The surface of the target that this binder covers is mixed in character. It combines a loop rich in tryptophan, a neighbouring stretch that runs through histidine, cysteine and leucine to a glutamate, a glycine-containing turn with basic and acidic residues, and a helical face that offers tyrosine, serine and histidine. Aspartates and a further tryptophan lie at another edge. The target is Cas2, a bacterial CRISPR-associated endonuclease that takes part in acquiring new spacers. The binder is a nanobody, a single antibody domain that reaches its target largely through three loops, CDR1, CDR2 and CDR3. No binding was measured here: the structures and every change in binding are computed predictions.

Target sequence (Cas2): MLLLISYDLSKPGRDYSTLHQAIQRVGTWWHCLESVWIVETNRQAIDVRDEIKKYIDANDKLVVLRVGGGWGTYNLDNDCNRWLETRM

Starting nanobody sequence: QVQLVESGGGLVQAGGSLRLSCTASGRTSGILSMAWFRQAPGKEREFLATVYWRSGSTYYMDSVKGRFTISRDKGKNTVYLQMDSLKPEDTAVYYCTAERLGPNGEQYWGQGTQVTVSS

Here is the predicted structure of the unmutated complex.
């Protein structure tokens, strides 16, 4: 299944590489917008949210949504669009 | 792909300064961030600082905060590391890295530049 992960990180002074690595460990990923990921995984959205929130601050915002079906993009690279086309 | 070339390393006395540069080429559109790591002999690679490409926002590890400054020039696809108040323990190979937006993208690495701080 596909999960969309989107966050608002309000705070400088953290190493966000650990957040990125945590998302990458969930499954094959799409990171074609700065704060938006899509991951292919068998894990439930709530379980992924609980894992990812370990790597953000209490003042940050996070949403995890199951996604699928219709899609559209504007001004993304061809590999970004192909990833969606083959999985959505 | 993205190619990264570091420059500006060398020998410097303790208390001195160096400015490292790293220029990106290839598929540089979509660069999210660039960062500096270092690796001292017999130690694991150590993250130092990052700059986010569009916003210019920066992050520093405590070990270098206040002594090192990361900056970027978007027009030249170049990131800099200004290193001040250098100590012998700063002796290492310094690596430039880049993270690019994309599906299953990889972190890109330069070949490194040697910095040696003598007492």

Residues are numbered sequentially along each chain as shown, not by an antibody scheme. In the starting model, CDR3 of the binder supplies much of the contact. Its G102 and N104 form backbone-to-backbone hydrogen bonds with H31 and W29 of the target, L101 rests against H31, C32 and E34, and P103 sits among W30, D79, C80 and W83. From CDR1, R27 forms salt bridges with D77 and D79, while L32 lies against E34. From CDR2, R54 pairs with E34 and Y59 covers G13, R14 and D15. Each step below is compared with the current lead, which at first is this starting design.

The first step makes two neighbouring substitutions in CDR3, G102N and P103L. With G102N/P103L installed, the binder is predicted to prove far inferior, and the starting design remains the current lead. In that lead, G102 bonds to H31 through its backbone and P103 fills a site lined by W30, D79, C80 and W83. The model finds no reliable placement for the variant, so its new contacts cannot be read. A plausible reason is that asparagine adds a side chain where glycine has none, while leucine replaces a rigid ring with a flexible chain; the two effects cannot be separated.

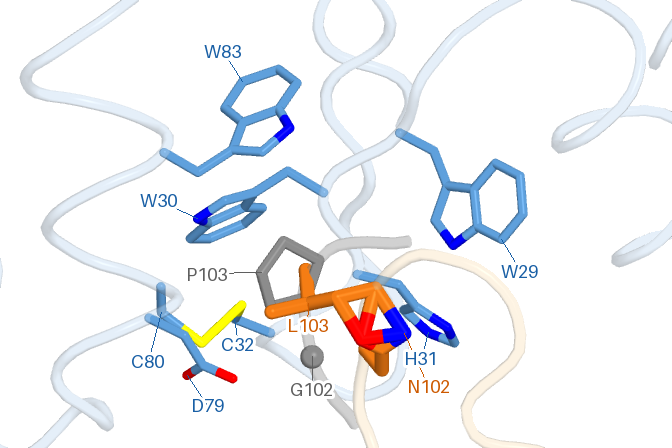
Close-up of G102N/P103L laid onto the earlier design's pose, with the old side chains in gray, the new ones in orange and target residues including H31, W30, C80 and W83 in blue. Here and below, any dashes link polar atoms that lie close in one sampled model; only those that persist from model to model count as bonds in the text.

The next step changes the far end of CDR3 with G105S and Q107R. The G105S/Q107R variant is predicted to bind the target more tightly than the current lead, and it becomes the new one. Before the change, G105 only brushes W29 and Q107 has no lasting contact. Afterwards S105 lies at the fringe of Q24 and W29, and R107 grazes S17. Nearby, N104 and E106 of the binder now rest against W29. The gain may come from this fuller cover of the tryptophan, though the pair was tested together and neither substitution can claim the credit.

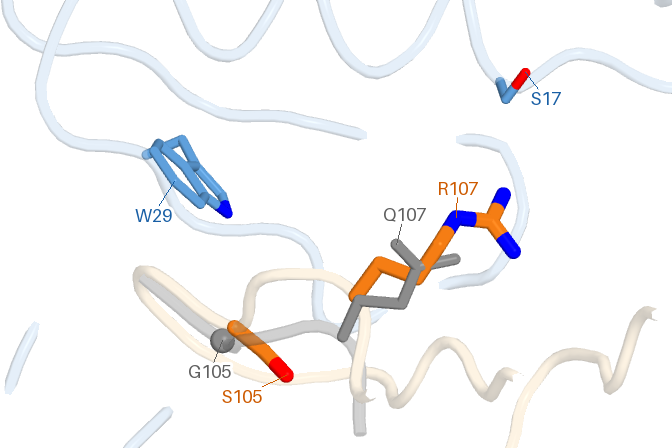
Close-up of G105S/Q107R, with target residues S17 and W29.

L32S follows, a single substitution in CDR1. For L32S, the predicted direction of binding to the target is sharply downward, and the current lead stands. L32 rests against E34 of the target, whereas S32 makes no lasting contact, and the salt bridge between the binder's R54 and E34 disappears as well. Serine is small and polar, so the likeliest reason is the loss of the greasy bulk that leucine places here.

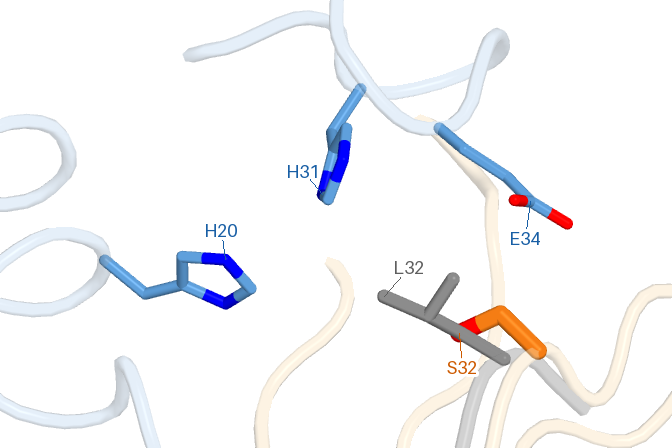
Close-up of L32S, with target residues H20, H31 and E34.

The following step pairs R54H in CDR2 with G102S in CDR3. Modelling suggests that, upon R54H/G102S, the binder loses affinity for the target, so the current lead is kept. R54 forms a salt bridge with E34, while H54 only skims that residue. At the other site, S102 retains the backbone-to-backbone hydrogen bond with H31 that G102 makes. Histidine is shorter than arginine and often uncharged, which may explain part of the decline, but a contribution from the serine cannot be excluded.

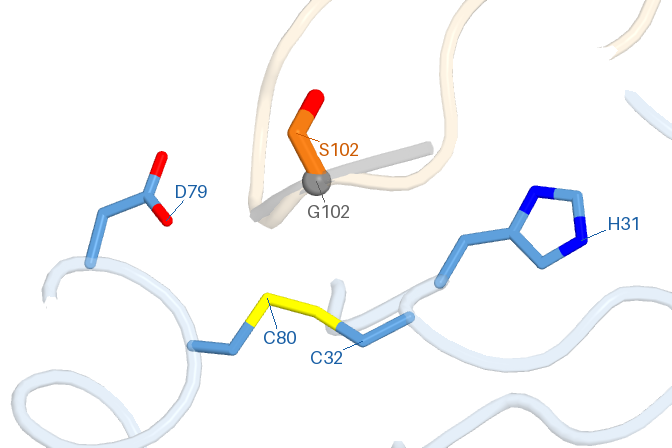
Close-up of G102S, with target residues H31, C32, D79 and C80.

N104T is tried next, alone, near the tip of CDR3. With N104T installed, the binder is expected to prove far inferior, and the current lead is unchanged. N104 is held to W29 in three ways: a hydrogen bond between the two backbones, another from its side chain to the W29 backbone, and packing against the tryptophan. T104 keeps only the first. Threonine lacks the amide group of asparagine, so the loss of the side chain's share of this anchor is the probable cause.

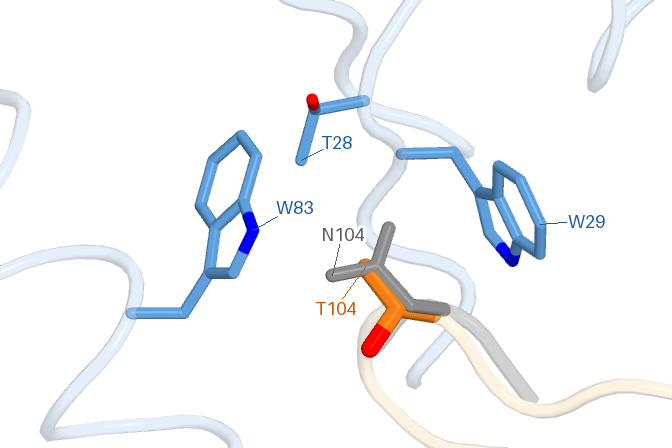
Close-up of N104T, with target residues T28, W29 and W83.

The next step combines three substitutions: G30N and S33F in CDR1, and E106P in CDR3. The G30N/S33F/E106P variant is predicted to bind the target more tightly than the current lead, and it takes over that role. G30 and S33 have no lasting contact beforehand; N30 now hydrogen-bonds to D77, and F33 touches the edge of H20. P106 has a lighter hold on W29 than E106 had. Elsewhere L101 reaches L33 and R107 settles against S17, while R54 loses its salt bridge with E34. The new polar and aromatic contacts in CDR1 may outweigh what is lost, but the three substitutions are not tested apart.

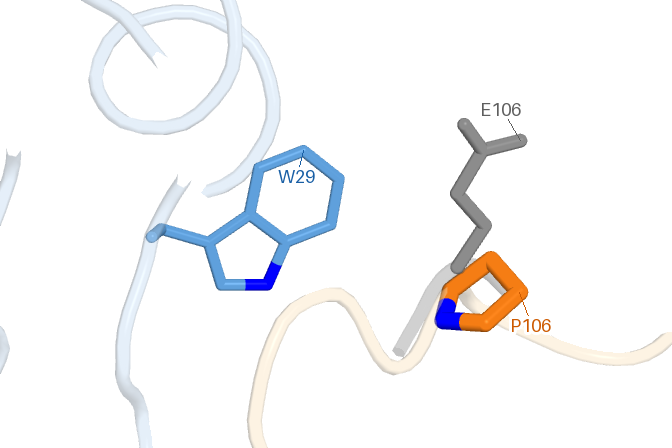
Close-up of E106P, with target residue W29.

I31L is a conservative substitution in CDR1. For I31L, the predicted direction of binding is neither up nor down, and the current lead is retained. Neither I31 nor L31 makes a lasting contact with the target. The two side chains are also alike in size and greasiness, so a flat result is unsurprising.

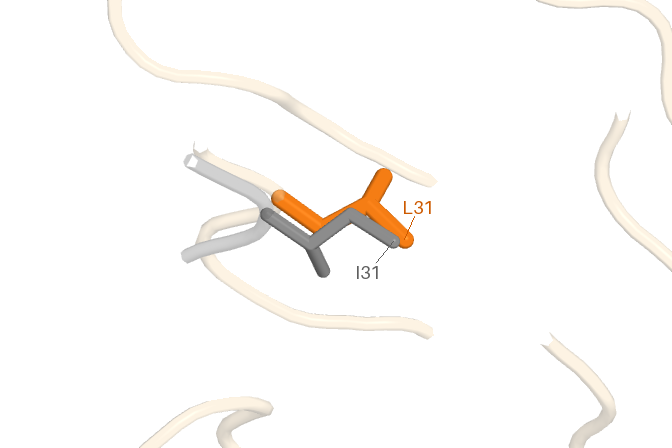
Close-up of I31L, where no target residue is close enough to be drawn.

Another triple follows, with Y59I in CDR2 and L101A and S105L in CDR3. Modelling suggests that, upon Y59I/L101A/S105L, the binder loses affinity for the target, and the current lead remains in place. Y59 covers G13 and R14, but I59 shifts to Y16. L101 touches H31, C32 and L33, of which A101 keeps only C32. L105 still brushes W29 but no longer Q24. L32 and F33 of the binder pick up packing against H31, L33 and H20, yet the salt bridge from R100 to D77 is lost. Alanine's small size offers one likely reason, although the three changes cannot be weighed separately.

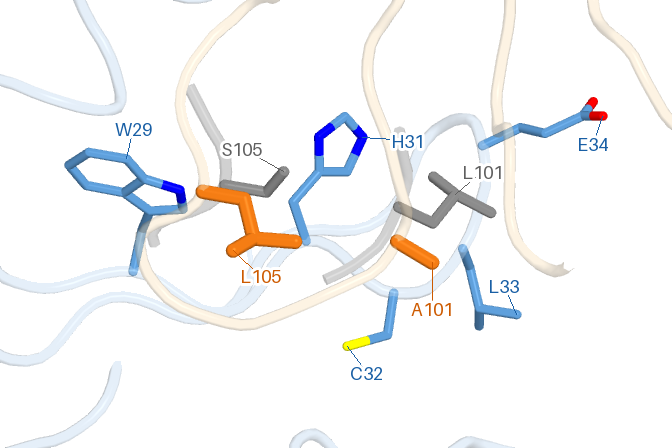
Close-up of L101A/S105L, with target residues W29, H31, C32, L33 and E34.

R27Q is a single substitution at the start of CDR1. With R27Q installed, the binder is predicted to prove equivalent, and the current lead is kept. R27 forms salt bridges with D77 and D79, whereas Q27, which carries no charge, has no lasting contact. The result implies that these salt bridges add little to the predicted binding, even though they are prominent in the model.

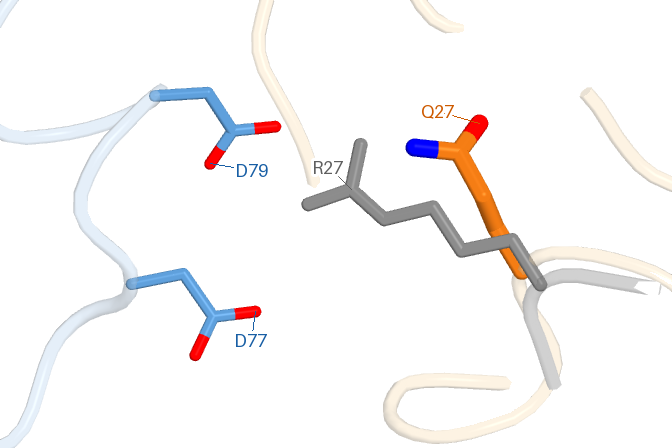
Close-up of R27Q, with target residues D77 and D79.

The next step makes three substitutions to asparagine: L32N in CDR1, and G102N and S105N in CDR3. The L32N/G102N/S105N variant is predicted to bind the target far less tightly than the current lead, which stays as it was. In that lead, L32 lies against E34, G102 bonds to the H31 backbone and S105 brushes Q24 and W29. No trustworthy placement emerges for the variant, so its own contacts remain unknown. Putting a polar side chain where L32 offers a greasy one may be part of the problem, in keeping with L32S, but the triple does not isolate it.

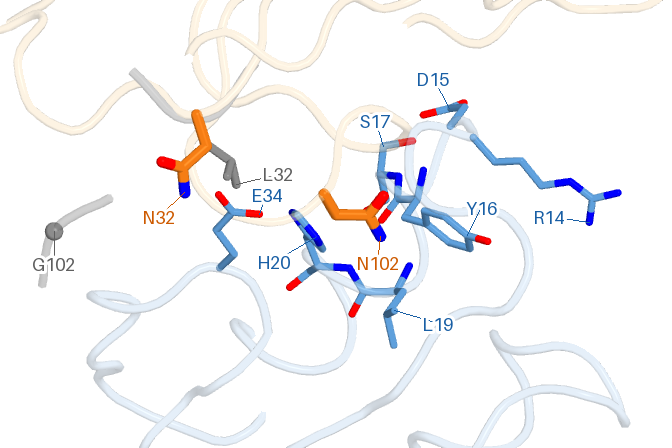
Close-up of L32N/G102N laid onto the earlier design's pose, with target residues including H20 and E34.

R27K, L101R and S105G come next, the first in CDR1 and the others in CDR3. For R27K/L101R/S105G, the predicted direction of binding is steeply downward, and the current lead holds. R27 pairs with D77 and D79, L101 sits against H31, C32 and L33, and S105 lies at the edge of Q24 and W29. Once again the model gives no dependable position for the altered residues. The likeliest contributor is L101R, which puts a long charged chain where a greasy one had been, but this remains an inference from a combined change.

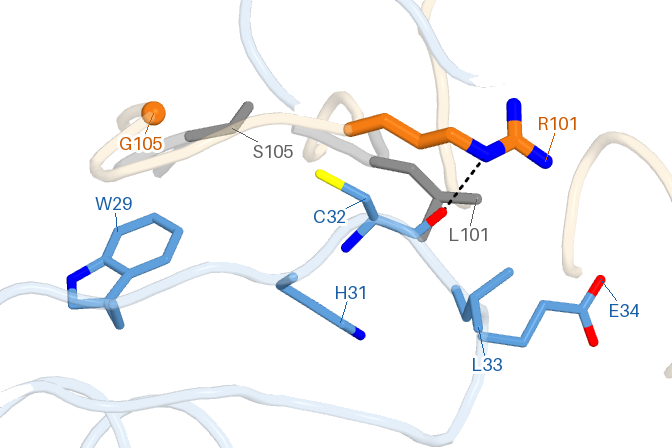
Close-up of L101R/S105G, with target residues W29, H31, C32, L33 and E34.

The following step joins L32K in CDR1 to G102F in CDR3. Modelling suggests that, upon L32K/G102F, the binder loses much of its affinity for the target, and the current lead is not replaced. The contacts alone would not foretell this. K32 still rests against E34 and adds hydrogen bonds to H31 and to the E34 backbone. F102 keeps the backbone pairing with H31 and leans on D77 and D79, and P103 gains C32. Against these, the salt bridge between R100 and D77 is lost. That loss may contribute, but it hardly seems enough to account for so large a drop.

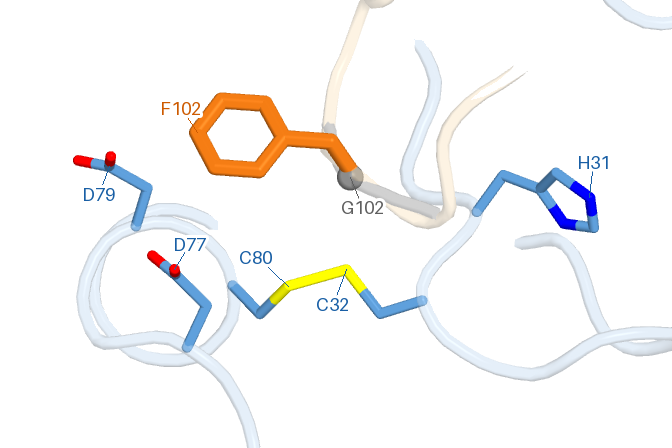
Close-up of G102F, with target residues H31, C32, D77, D79 and C80.

R107K exchanges one basic residue for another at the end of CDR3. With R107K installed, the binder is expected to prove equivalent, so the current lead is maintained. R107 forms a salt bridge with D15 and packs against S17; K107 instead hydrogen-bonds to S17. Both side chains are long and positively charged, which probably suits the neighbourhood of D15 even when no salt bridge is seen.

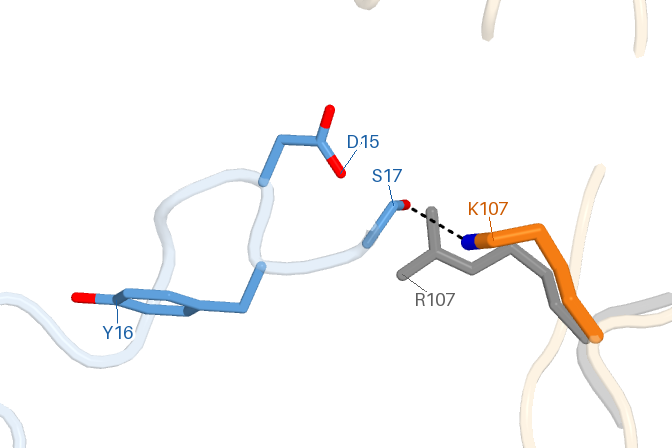
Close-up of R107K, with target residues D15, Y16 and S17.

Y52L is a single substitution in CDR2. The Y52L variant is predicted to bind the target more tightly than the current lead, and it becomes the lead in its turn. Y52 rests on G13, while L52 covers both P12 and G13, and F33 of the binder now packs against Y16. The probable reason is that a compact, wholly greasy side chain suits the proline and glycine better than a larger ring bearing a hydroxyl.

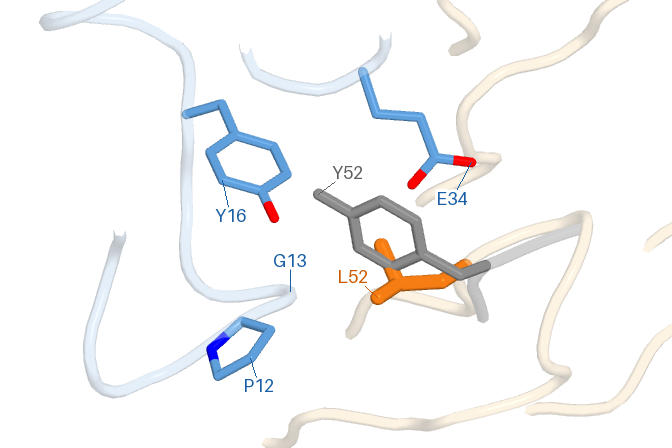
Close-up of Y52L, with target residues P12, G13, Y16 and E34.

Three CDR3 residues change together in the next step, L101Q, N104F and S105F. For L101Q/N104F/S105F, the predicted direction of binding is strongly downward, and the current lead persists. L101 now spans H31, C32, L33 and E34, N104 holds W29 through both backbone and side chain, and S105 grazes Q24 and W29. The variant has no reliable placement. Phenylalanine cannot supply the side-chain hydrogen bond of N104, a likely factor, though the other two substitutions may matter as well.

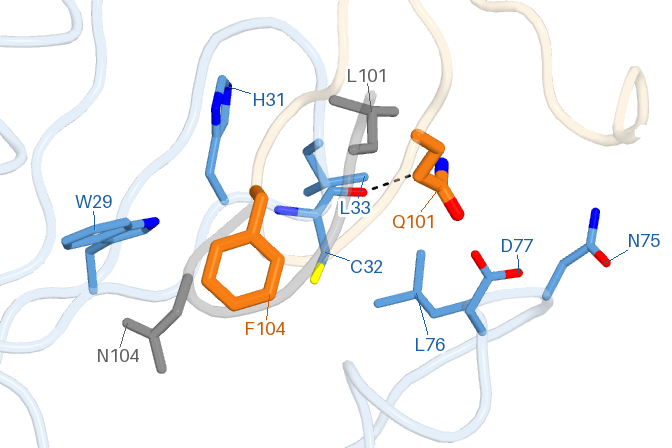
Close-up of L101Q/N104F, with target residues including W29, H31, C32 and L33.

L101I and N104S are then made together, again in CDR3. Modelling suggests that, upon L101I/N104S, the binder loses a great deal of affinity for the target, and the current lead is carried on. I101 keeps C32, L33 and E34 but gives up H31. S104 retains the backbone pairing with W29, yet loses both the side-chain hydrogen bond and the packing. This matches the contacts lost in N104T, and the missing asparagine amide is a reasonable explanation, with an unknown share due to isoleucine.

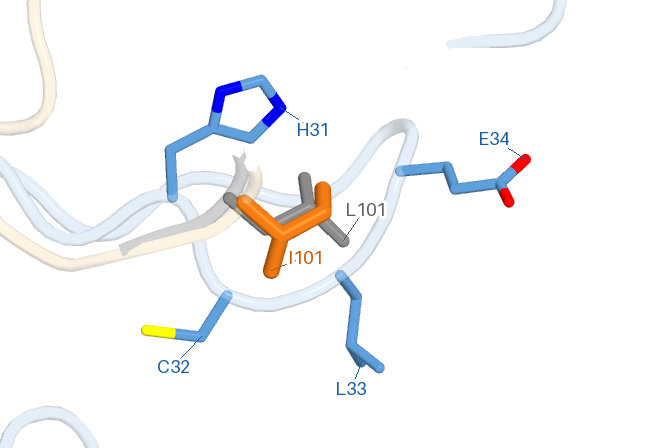
Close-up of L101I, with target residues H31, C32, L33 and E34.

R107F revisits the end of CDR3. With R107F installed, the binder is predicted to prove inferior, and the current lead is left as it is. R107 forms a salt bridge with D15 and both hydrogen-bonds to and packs against S17; F107 keeps only the packing. The binder's F37 also leaves D15, and R100 loses its salt bridge with D77. Since lysine is tolerated here, the lost positive charge is the likeliest reason.

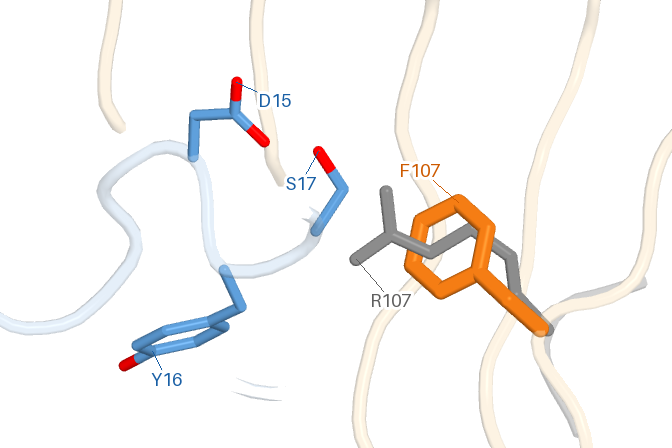
Close-up of R107F, with target residues D15, Y16 and S17.

L101Y then tests an aromatic side chain at the centre of CDR3. The L101Y variant is predicted to bind the target far less tightly than the current lead, which is retained. Y101 still touches C32, L33 and E34 but not H31. Farther away, R27 loses its salt bridge with D77 and L52 loses P12. Tyrosine is larger than leucine and carries a hydroxyl, so it may fit this site poorly, although the modest change in contacts does not fully explain the size of the drop.

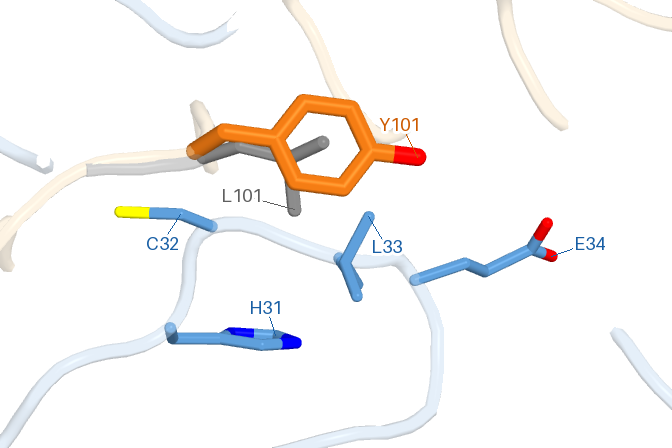
Close-up of L101Y, with target residues H31, C32, L33 and E34.

L32W in CDR1 is combined with Y59V in CDR2. For L32W/Y59V, the predicted direction of binding is sharply downward, and the current lead stays in place. W32 reaches H20 and H31 as well as E34, whereas V59 keeps G13 but loses K11 and R14. Other contacts near the turn also go: F33 with Y16, F47 with R14, and the hydrogen bond from the T50 side chain to the G13 backbone. Valine is much smaller than tyrosine, which may explain the thinner cover of the turn, but the tryptophan may share the blame.

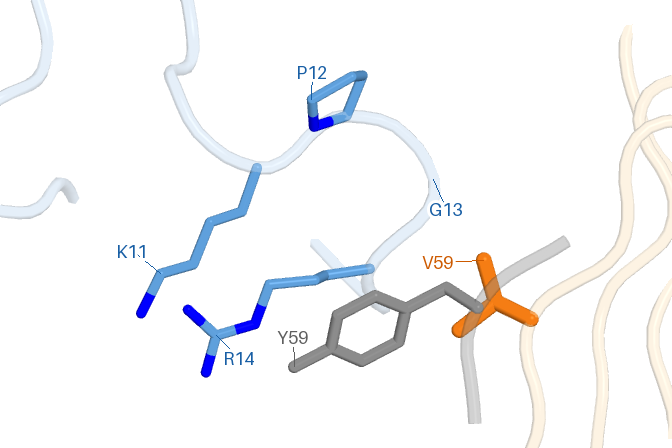
Close-up of Y59V, with target residues K11, P12, G13 and R14.

The best design overall is therefore the Y52L variant, which also carries G30N, S33F, G105S, E106P and Q107R. Its predicted binding is far better than that of the starting nanobody, and its modelled interface is confident.

Final nanobody sequence: QVQLVESGGGLVQAGGSLRLSCTASGRTSNILFMAWFRQAPGKEREFLATVLWRSGSTYYMDSVKGRFTISRDKGKNTVYLQMDSLKPEDTAVYYCTAERLGPNSPRYWGQGTQVTVSS

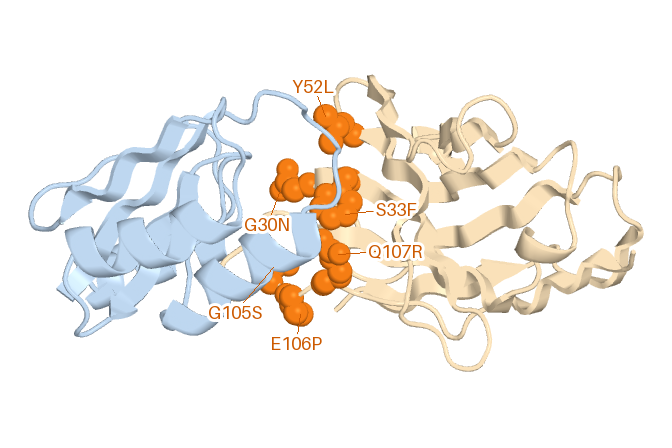
The whole final complex, with the target in pale blue, the binder in pale orange and the side chains that differ from the start shown as orange spheres.

Taken together, the predictions favor a binder that anchors CDR3 along W29 to E34 of the target. Position 104 appears to need asparagine: threonine alone costs a great deal, and serine and phenylalanine fail in combinations. Position 101 favors leucine. Tyrosine alone is strongly disfavored, and no combination containing alanine, arginine, glutamine or isoleucine improves the design. Glycine at 102 and proline at 103 are best left alone, though their replacements were never tested singly.

In CDR1, position 32 favors leucine. Serine is clearly unfavorable by itself, while asparagine, lysine and tryptophan appear only in losing combinations. R27 looks dispensable despite its salt bridges, so a visible charge pair is no proof of importance. In CDR2, a compact greasy residue at 52 suits P12 and G13, and tyrosine at 59 is the safer choice over smaller aliphatic residues, with the caution that those came alongside other changes. At 107, near D15 and S17, a long basic side chain is preferred: arginine and lysine are predicted to be equivalent, and phenylalanine is worse. The benefits of N30, F33 and P106, and of S105 with R107, belong to their groups and cannot be assigned to single residues. What the predictions advise against most clearly is trimming or enlarging the leucine at 101, putting a small polar residue at 32, or giving up the asparagine that holds W29.